# Substitutions in a nanobody designed against a PhoP family regulator

The target was a PhoP family transcriptional regulator from Nocardioides, possibly a single domain of the full protein. Its site spanned helices and adjoining loops, mixing charged side chains with exposed nonpolar ones. The binder was a 120-residue nanobody (VHH).

Target sequence: MLKVQDVRLDPHERKVWRGDREIRLSRKEFDLLHALMARAGLVVTRAELMEDVWDTTFWTSSKTIDVHLGWLRRKLDDDPRKPRLITTLRGHGLRFETSAETT

Starting binder: QVQLQESGGGLVQAGGSLRLSCAASGSISSIIEEDWDRQAPGKQRELVATIISGVYTFYADSVKGRFTISRDNAKNTVYLQMNSLKPEDTAVYYCNADIEDRDGDSPEYWGQGTQVTVSS

Here is the predicted structure of the unmutated complex.
Amino acid sequence: MLKVQDVRLDPHERKVWRGDREIRLSRKEFDLLHALMARAGLVVTRAELMEDVWDTTFWTSSKTIDVHLGWLRRKLDDDPRKPRLITTLRGHGLRFETSAETT
Amino acid sequence: QVQLQESGGGLVQAGGSLRLSCAASGSISSIIEEDWDRQAPGKQRELVATIISGVYTFYADSVKGRFTISRDNAKNTVYLQMNSLKPEDTAVYYCNADIEDRDGDSPEYWGQGTQVTVSS
């Protein structure tokens, strides 16, 4: 069981909650969230995400990450304009924040 | 609303080839991503190949160079060409589509699967 902020993720049962509400995710949305929460507070690169979620070390576009991130943020109620959970760091990767506070 | 139907599975000797098809039907508005997954007995389902917007393709490292994913837009059909098959490729193969609906939800659609058996 991973828990960061009010998000809980069970890797065995493949279940996710935001607070008391269970969130249904697609396989790729779940795997994306799992990869980020397992490394909460650290930047996870697009190459790491493509390997972890799409099982590939060779790709010509990582746009699939952005598509699934958008759906994931919506299901988690995480505002992409002022995110509390998942931050995009342009040119570096994605980070699941350990705290909702911004700098 | 969307149905996916796989075909083309069967029994083949090692080193042989098969072509799987996945025909999509129903109320199709915008298909974002299409995949082939497989599941061998007693193993977890694994991603095999992906095509995005009918253009960008990627493959699991275990099948790269042997499998090719492609799409016929006129038929709403995605294909998996499997060459140089190995006994390790024996599995049920599933197609999957990620379709954006009107509400911005991402319903994930799966086919029923098609059996591929590779004998030595």

Residues are numbered sequentially along each chain, not by an antibody scheme. Every structure and binding outcome below came from computation, and none from measurement. Each candidate was made from the best design so far, the incumbent, and compared with it.

## CDR2 and the surface around target W54

The first candidate carried F58->I in CDR2. The original phenylalanine had no assignable contacts, because the starting binder could not be placed reliably on the target. With this substitution, predicted affinity rose, and the candidate became the incumbent. I58 nestled against target M50, W54, T56 and T64. A compact, branched hydrocarbon probably fitted this patch better than a broad ring.

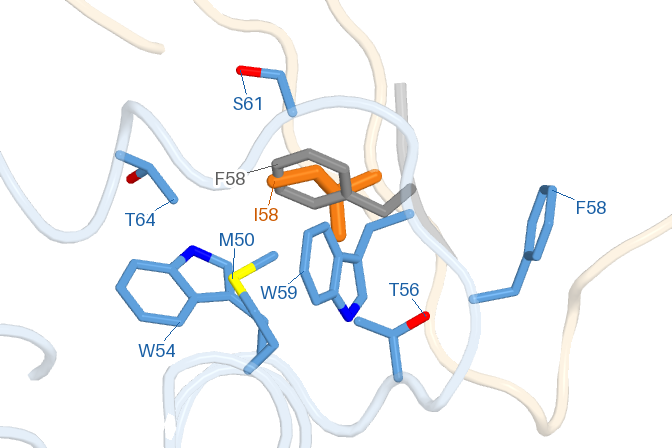
Binder F58->I near target M50, W54, T56 and T64, with the old side chain gray, the new one orange and target residues blue. Dashes in these pictures mark polar contacts in a single prediction; a bond that most other predictions lack is treated as absent in the text.

## CDR3 and the surface from target R24 to K75

The next candidate combined D98->E and G104->W. Binder D98 had formed a salt bridge with target K28 and rested against H68 and W71, while binder G104 had grazed target K75. Carrying both, the binder formed a stronger predicted interaction, and both were kept. E98 retained the bridge and added hydrogen bonds to target S26 and H68, whereas W104 still only brushed K75. Glutamate's longer reach may have helped, but neither substitution was tested alone here.

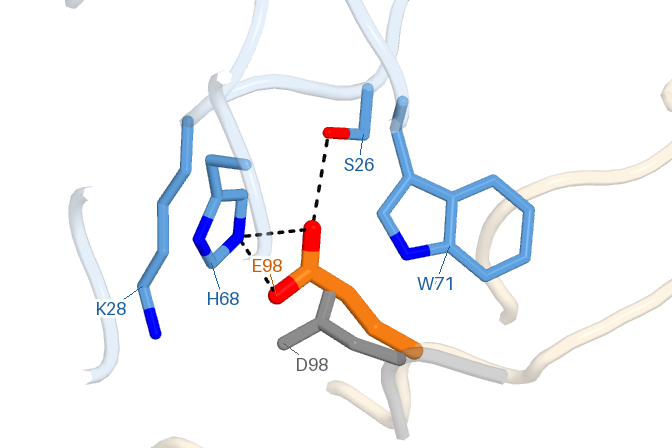
Binder D98->E with target S26, K28, H68 and W71.

D101->E lengthened an acidic side chain that had no persistent contact with the target. As far as predicted binding went, it was neutral, and the incumbent stayed. The glutamate found no steady partner either, which probably explains the indifference.

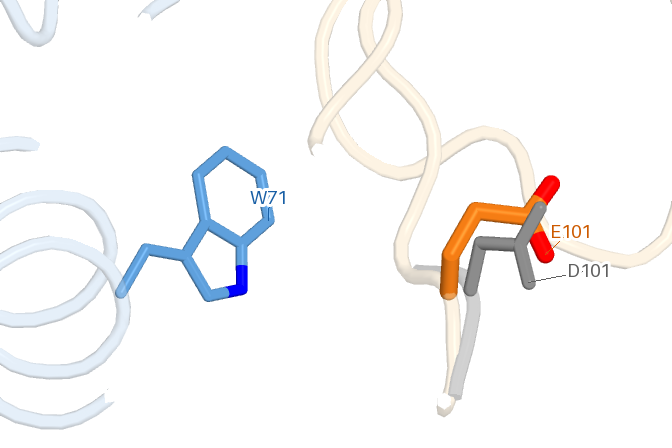
Binder D101->E near target W71.

N96->Q and E108->L were tried together. Binder N96 had lightly touched target R27, while binder E108 had lain against target S26 and hydrogen-bonded to the R27 backbone. By the model's reckoning, this variant was a far weaker binder, and it was discarded. It could no longer be placed with confidence. Leucine cannot accept a backbone hydrogen bond, a plausible cause, although the glutamine may have contributed.

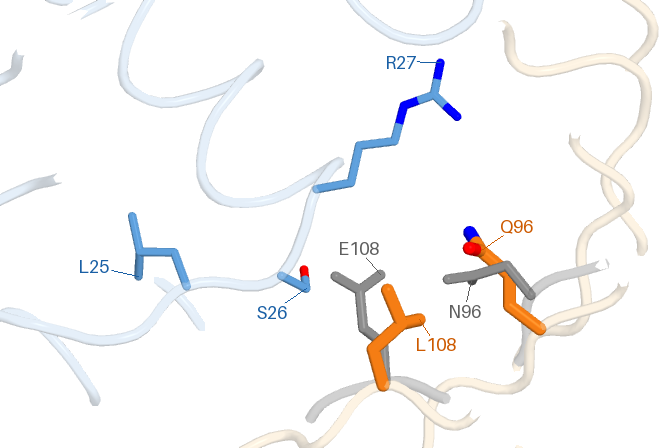
Binder E108->L and N96->Q with target L25, S26 and R27.

E108->H changed the same glutamate alone, again at its contact with target S26 and the R27 backbone. When the binder carried it, predicted affinity fell sharply, so E108 stayed. Again no dependable pose emerged. Histidine is polar, but it probably could not reproduce glutamate's charge and reach beside this basic stretch.

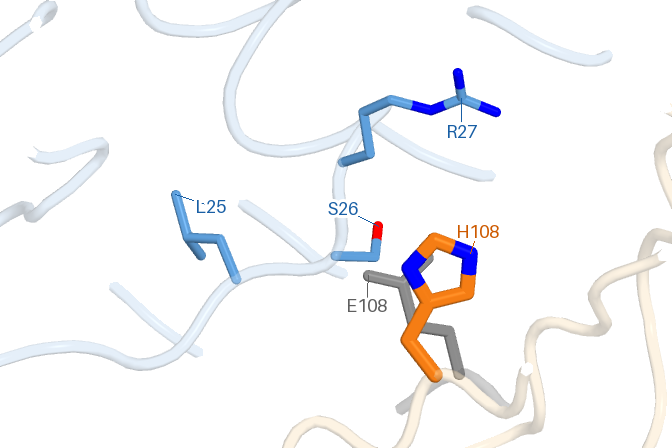
Binder E108->H with target L25, S26 and R27.

## Contacts across CDR2 and CDR3

Another candidate paired I58->N with D105->V. Binder I58 had sat against target M50, W54 and T56, and binder D105 had made marginal contact with target R24. The modelled interaction was much weaker than the incumbent's, and the pair was dropped. The binding mode became uncertain. A polar amide would be expected to suit the greasy patch poorly, but removing an acid near R24 could also have mattered.

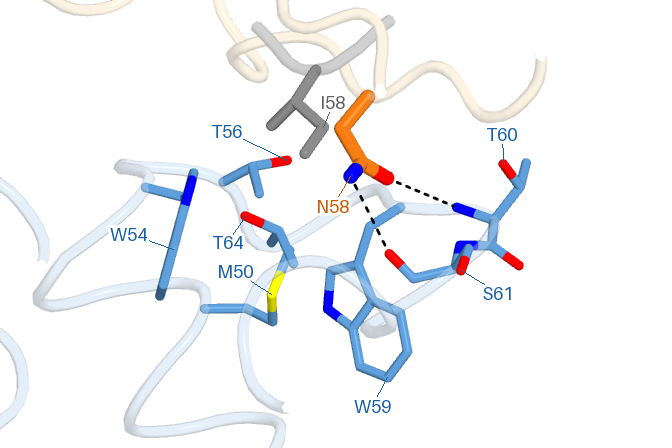
Binder I58->N with target M50, W54, T56 and T64.

E98->K and W104->G reversed one charge and restored the original glycine. Binder E98 had bridged to target K28 and hydrogen-bonded to S26 and H68, while W104 had skimmed target K75. For predicted binding, the combination was detrimental and was not kept. K98 formed a salt bridge with target E29 instead, but came close to the like charge of K75, and G104 made a backbone hydrogen bond to target R74. Repulsion, loss of the tryptophan, or both may have outweighed the new bonds.

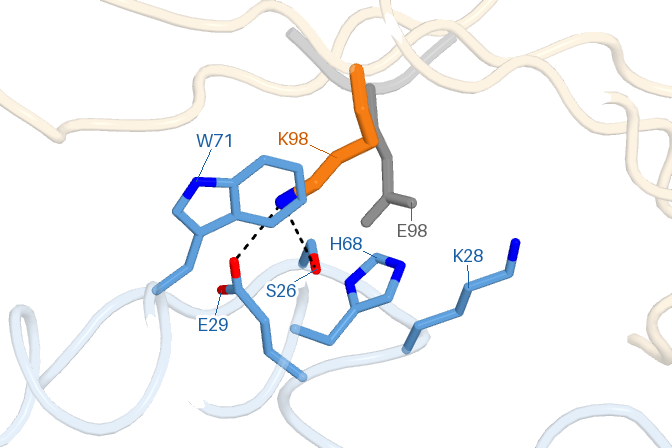
Binder E98->K with target S26, K28, E29, H68 and W71.

I52->V shortened a CDR2 side chain that had leaned on target T64. The model judged this variant a stronger binder, and it became the incumbent. V52 had no lasting target contact, so the contacts did not explain the gain. The smaller residue may have let its neighbours settle more comfortably.

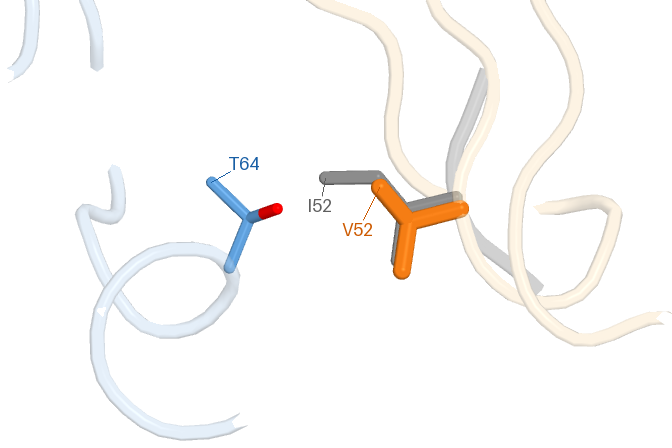
Binder I52->V near target T64.

Y56->M was combined with N96->Q. Binder Y56 had only brushed target S61, as binder N96 had target R27. With both in place, predicted affinity fell, and neither was retained. M56 lay more closely against S61 and Q96 stayed marginal, but binder E98 lost its bridge to target K28. The responsible substitution could not be singled out. Because a pose survived with Q96 here, E108->L looked the likelier cause of the earlier collapse.

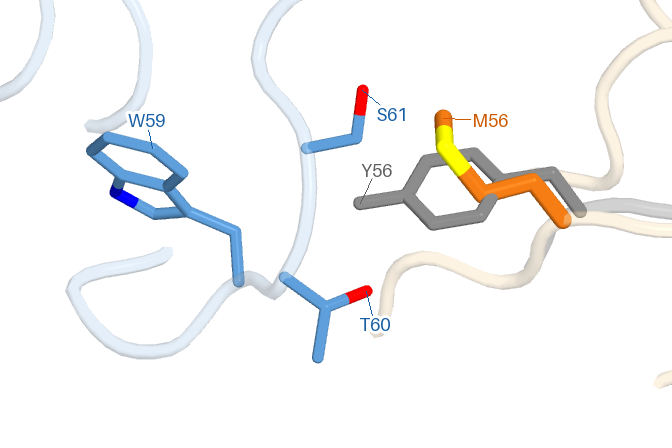
Binder Y56->M with target W59, T60 and S61.

T50->R replaced a small CDR2 residue that had rested on target W54. Carrying it, the binder had a far weaker predicted interaction, and the threonine stayed. No reliable placement was found. Arginine was probably too bulky here, and would have brought positive charge near target K28.

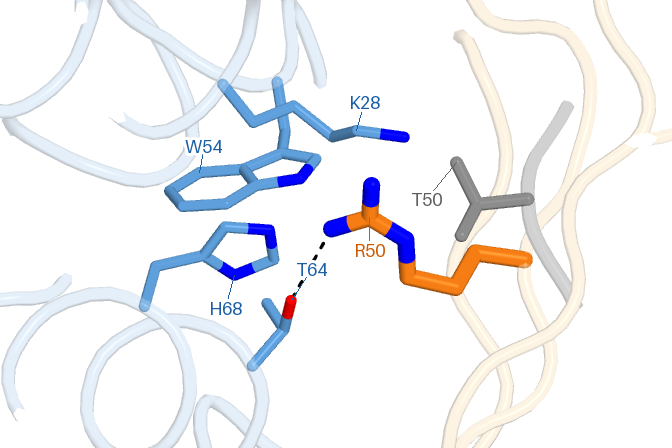
Binder T50->R with target K28, W54, T64 and H68.

## CDR3 beside target H68, W71 and K75

E100->W put a large ring where glutamate had grazed target W71 and R74. In terms of computed binding, it was detrimental and was rejected. W100 did lie against W71, but binder I32 lost its own contact with that residue, and binder E98 lost its bridge to target K28. The ring seemed to rearrange the interface, costing more than it added.

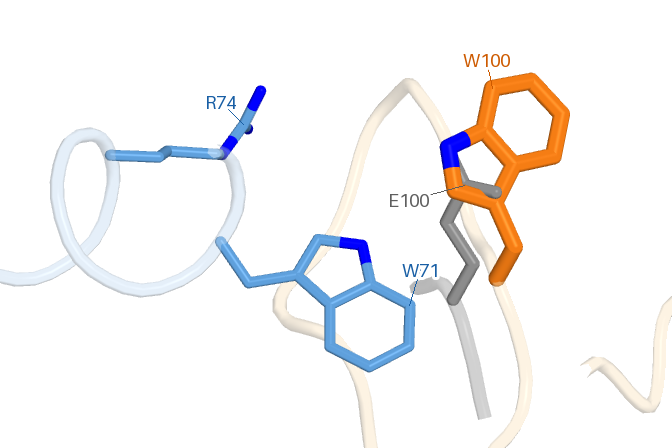
Binder E100->W with target W71 and R74.

E98->P replaced a well-connected residue: the glutamate had bridged to target K28, hydrogen-bonded to S26 and H68, and touched W71. By the model's reckoning, the proline variant was a stronger binder, and it became the incumbent. P98 merely rested against H68. However, binder E33 exchanged a hydrogen bond with target W54 for one with H68, and binder I32 gained contact with target V67. Proline may have stiffened CDR3 and made room for CDR1. Evidently position 98 did not need an acid.

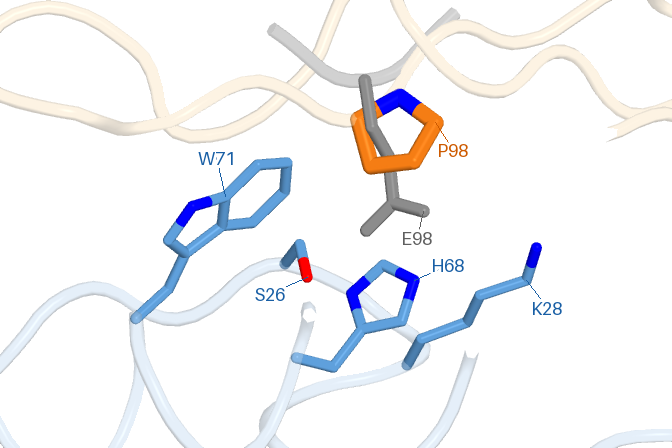
Binder E98->P with target S26, K28, H68 and W71.

W104->P altered a residue that by then lay against target K75 and hydrogen-bonded through its backbone to target R24. With this proline, predicted affinity fell, so W104 was retained. P104 only skimmed R24, and binder Y56 lost its contacts with target T60 and S61. Proline lacks both the broad ring and a backbone NH, and it may also have bent the loop unfavourably.

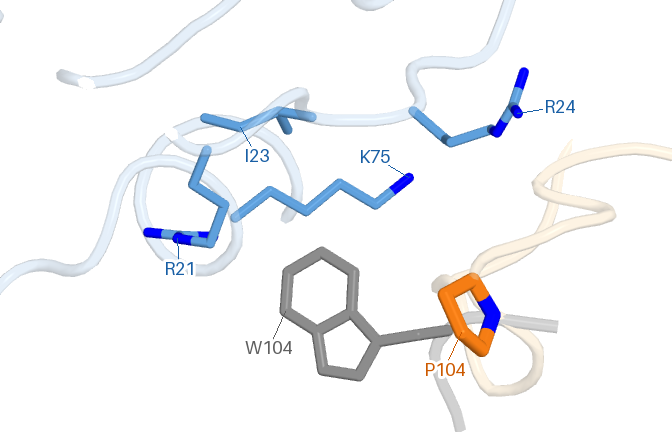
Binder W104->P with target R21, I23, R24 and K75.

## CDR1, CDR3 and the surface around target K28

E34->D shortened a CDR1 residue with no regular target partner. The modelled interaction was weaker than the incumbent's, and the candidate was set aside. D34 also made no steady contact, while binder D101 lost touch with target K75. The effect was presumably indirect, and the contacts gave no clear cause.

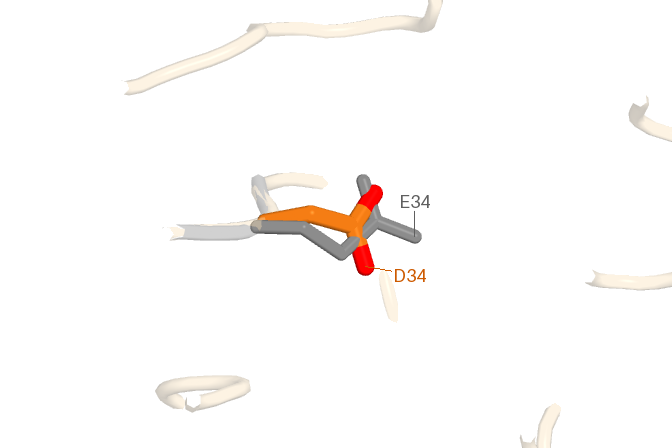
Binder E34->D, with no target residue close enough to be drawn.

E33->V removed a carboxylate that had formed a salt bridge with target K28 and hydrogen bonds with T64 and H68. For predicted binding, it was strongly detrimental, and E33 stayed. The model could not settle on a pose. Valine can make none of those side-chain bonds, which suggested that this polar network anchored the interface.

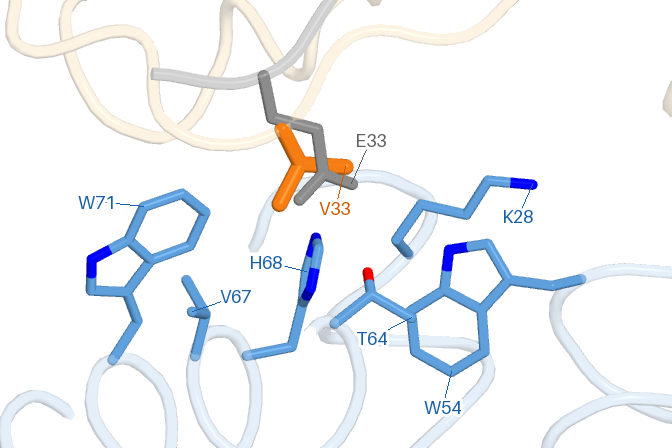
Binder E33->V with target K28, T64, H68 and W71.

D35->S exchanged an acid that had bridged to both target R27 and K28 for a neutral hydroxyl. The model rated this variant a far weaker binder, and it was discarded. S35 hydrogen-bonded to K28, but the salt bridges were gone, as was binder Y56's hydrogen bond to target S61. A hydroxyl was probably a poor replacement for a negative charge between two cations.

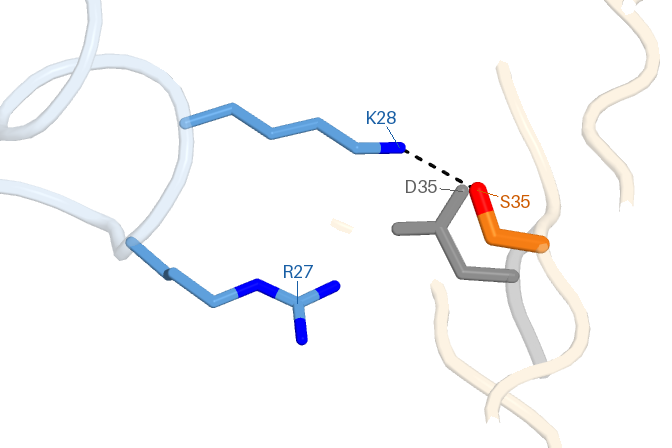
Binder D35->S with target R27 and K28.

I99->E introduced an acid where a CDR3 isoleucine had lightly touched target W71. When the binder carried it, predicted affinity dropped steeply, so I99 remained. E99 touched W71 just as lightly, but hydrogen bonds from binder N96 to target R27 and from binder Y56 to target S61 disappeared. The isoleucine may have supported the loop's shape, a role that target contacts would not reveal.

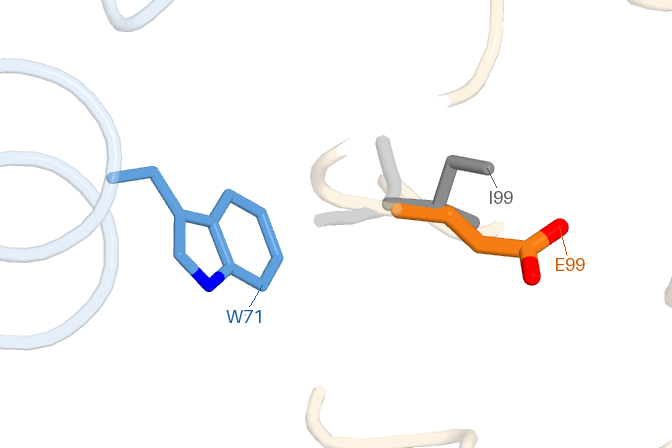
Binder I99->E near target W71.

I32->V trimmed a CDR1 side chain lying against target V67 and W71. The predicted interaction roughly matched the incumbent's, and I32 was left in place. V32 kept the W71 contact but not the one with V67, suggesting that the latter contributed little.

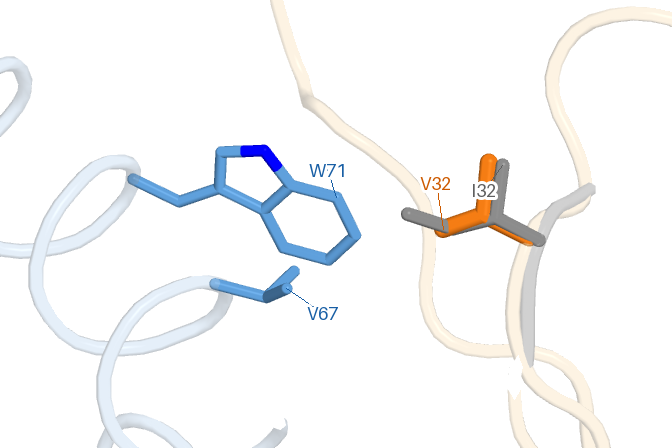
Binder I32->V with target V67 and W71.

P98->T was paired with E108->D. Binder P98 had rested on target H68, and binder E108 had met target S26 and the R27 backbone. As far as predicted binding went, the pair was highly detrimental and was rejected. Both new residues preserved those contacts, yet binder I32 lost target V67, and binder Y56 lost target T60 and the S61 hydrogen bond. A looser loop or a shorter acid could have shifted the whole binder, but their effects could not be separated.

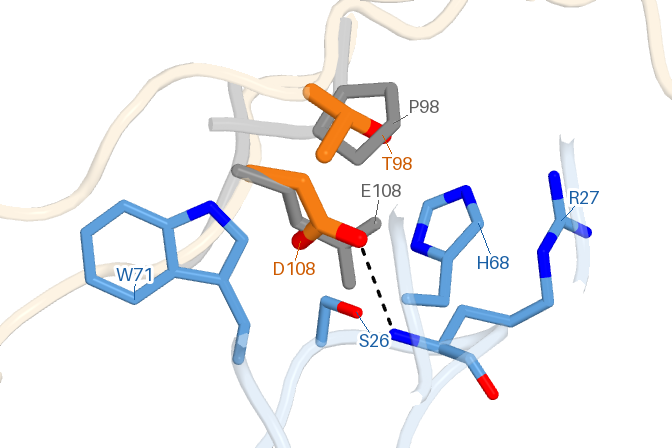
Binder E108->D and P98->T with target S26, R27, H68 and W71.

## The whole interface

The best design carried I52->V, F58->I, D98->P (by way of glutamate) and G104->W. It was predicted to bind far better than the starting nanobody, and its interface was modelled with confidence.

Final binder: QVQLQESGGGLVQAGGSLRLSCAASGSISSIIEEDWDRQAPGKQRELVATIVSGVYTIYADSVKGRFTISRDNAKNTVYLQMNSLKPEDTAVYYCNAPIEDRDWDSPEYWGQGTQVTVSS

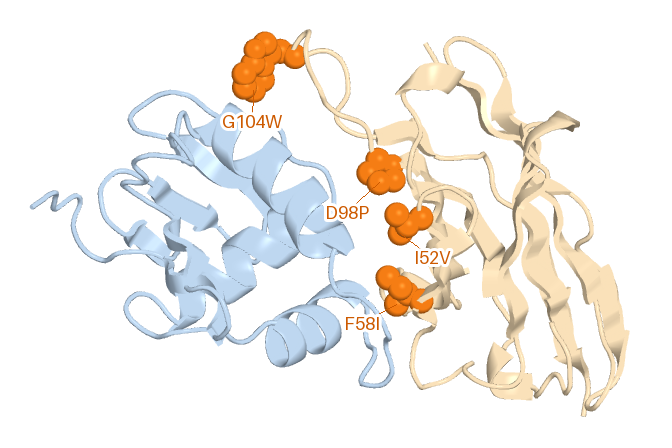
The final complex, with the target pale blue, the binder pale orange and side chains that differ from the start as orange spheres.

The predictions favored acidic binder residues around target R27 and K28. Binder E33 bridged to K28 while bonding to target T64 and H68, D35 engaged both cations, and E108 reached the R27 backbone. Binder D37 also bridged to R27, although it was never varied.

Around that charged core, the model preferred a branched hydrophobic residue at binder position 58, against target M50 and W54, and accepted isoleucine or valine at position 32, against target W71. It favored small residues at binder positions 50 and 52, proline at 98 beside target H68, and tryptophan over proline at 104 beside target K75. Binder Y56's hold on target T60 and S61 slipped in several candidates with weaker predicted binding.

The predictions argued against neutralizing binder positions 33, 35 or 108, placing arginine at 50 or tryptophan at 100, and charging position 99. They also cautioned against treating residues with little target contact, such as binder E34 and I99, as free to change.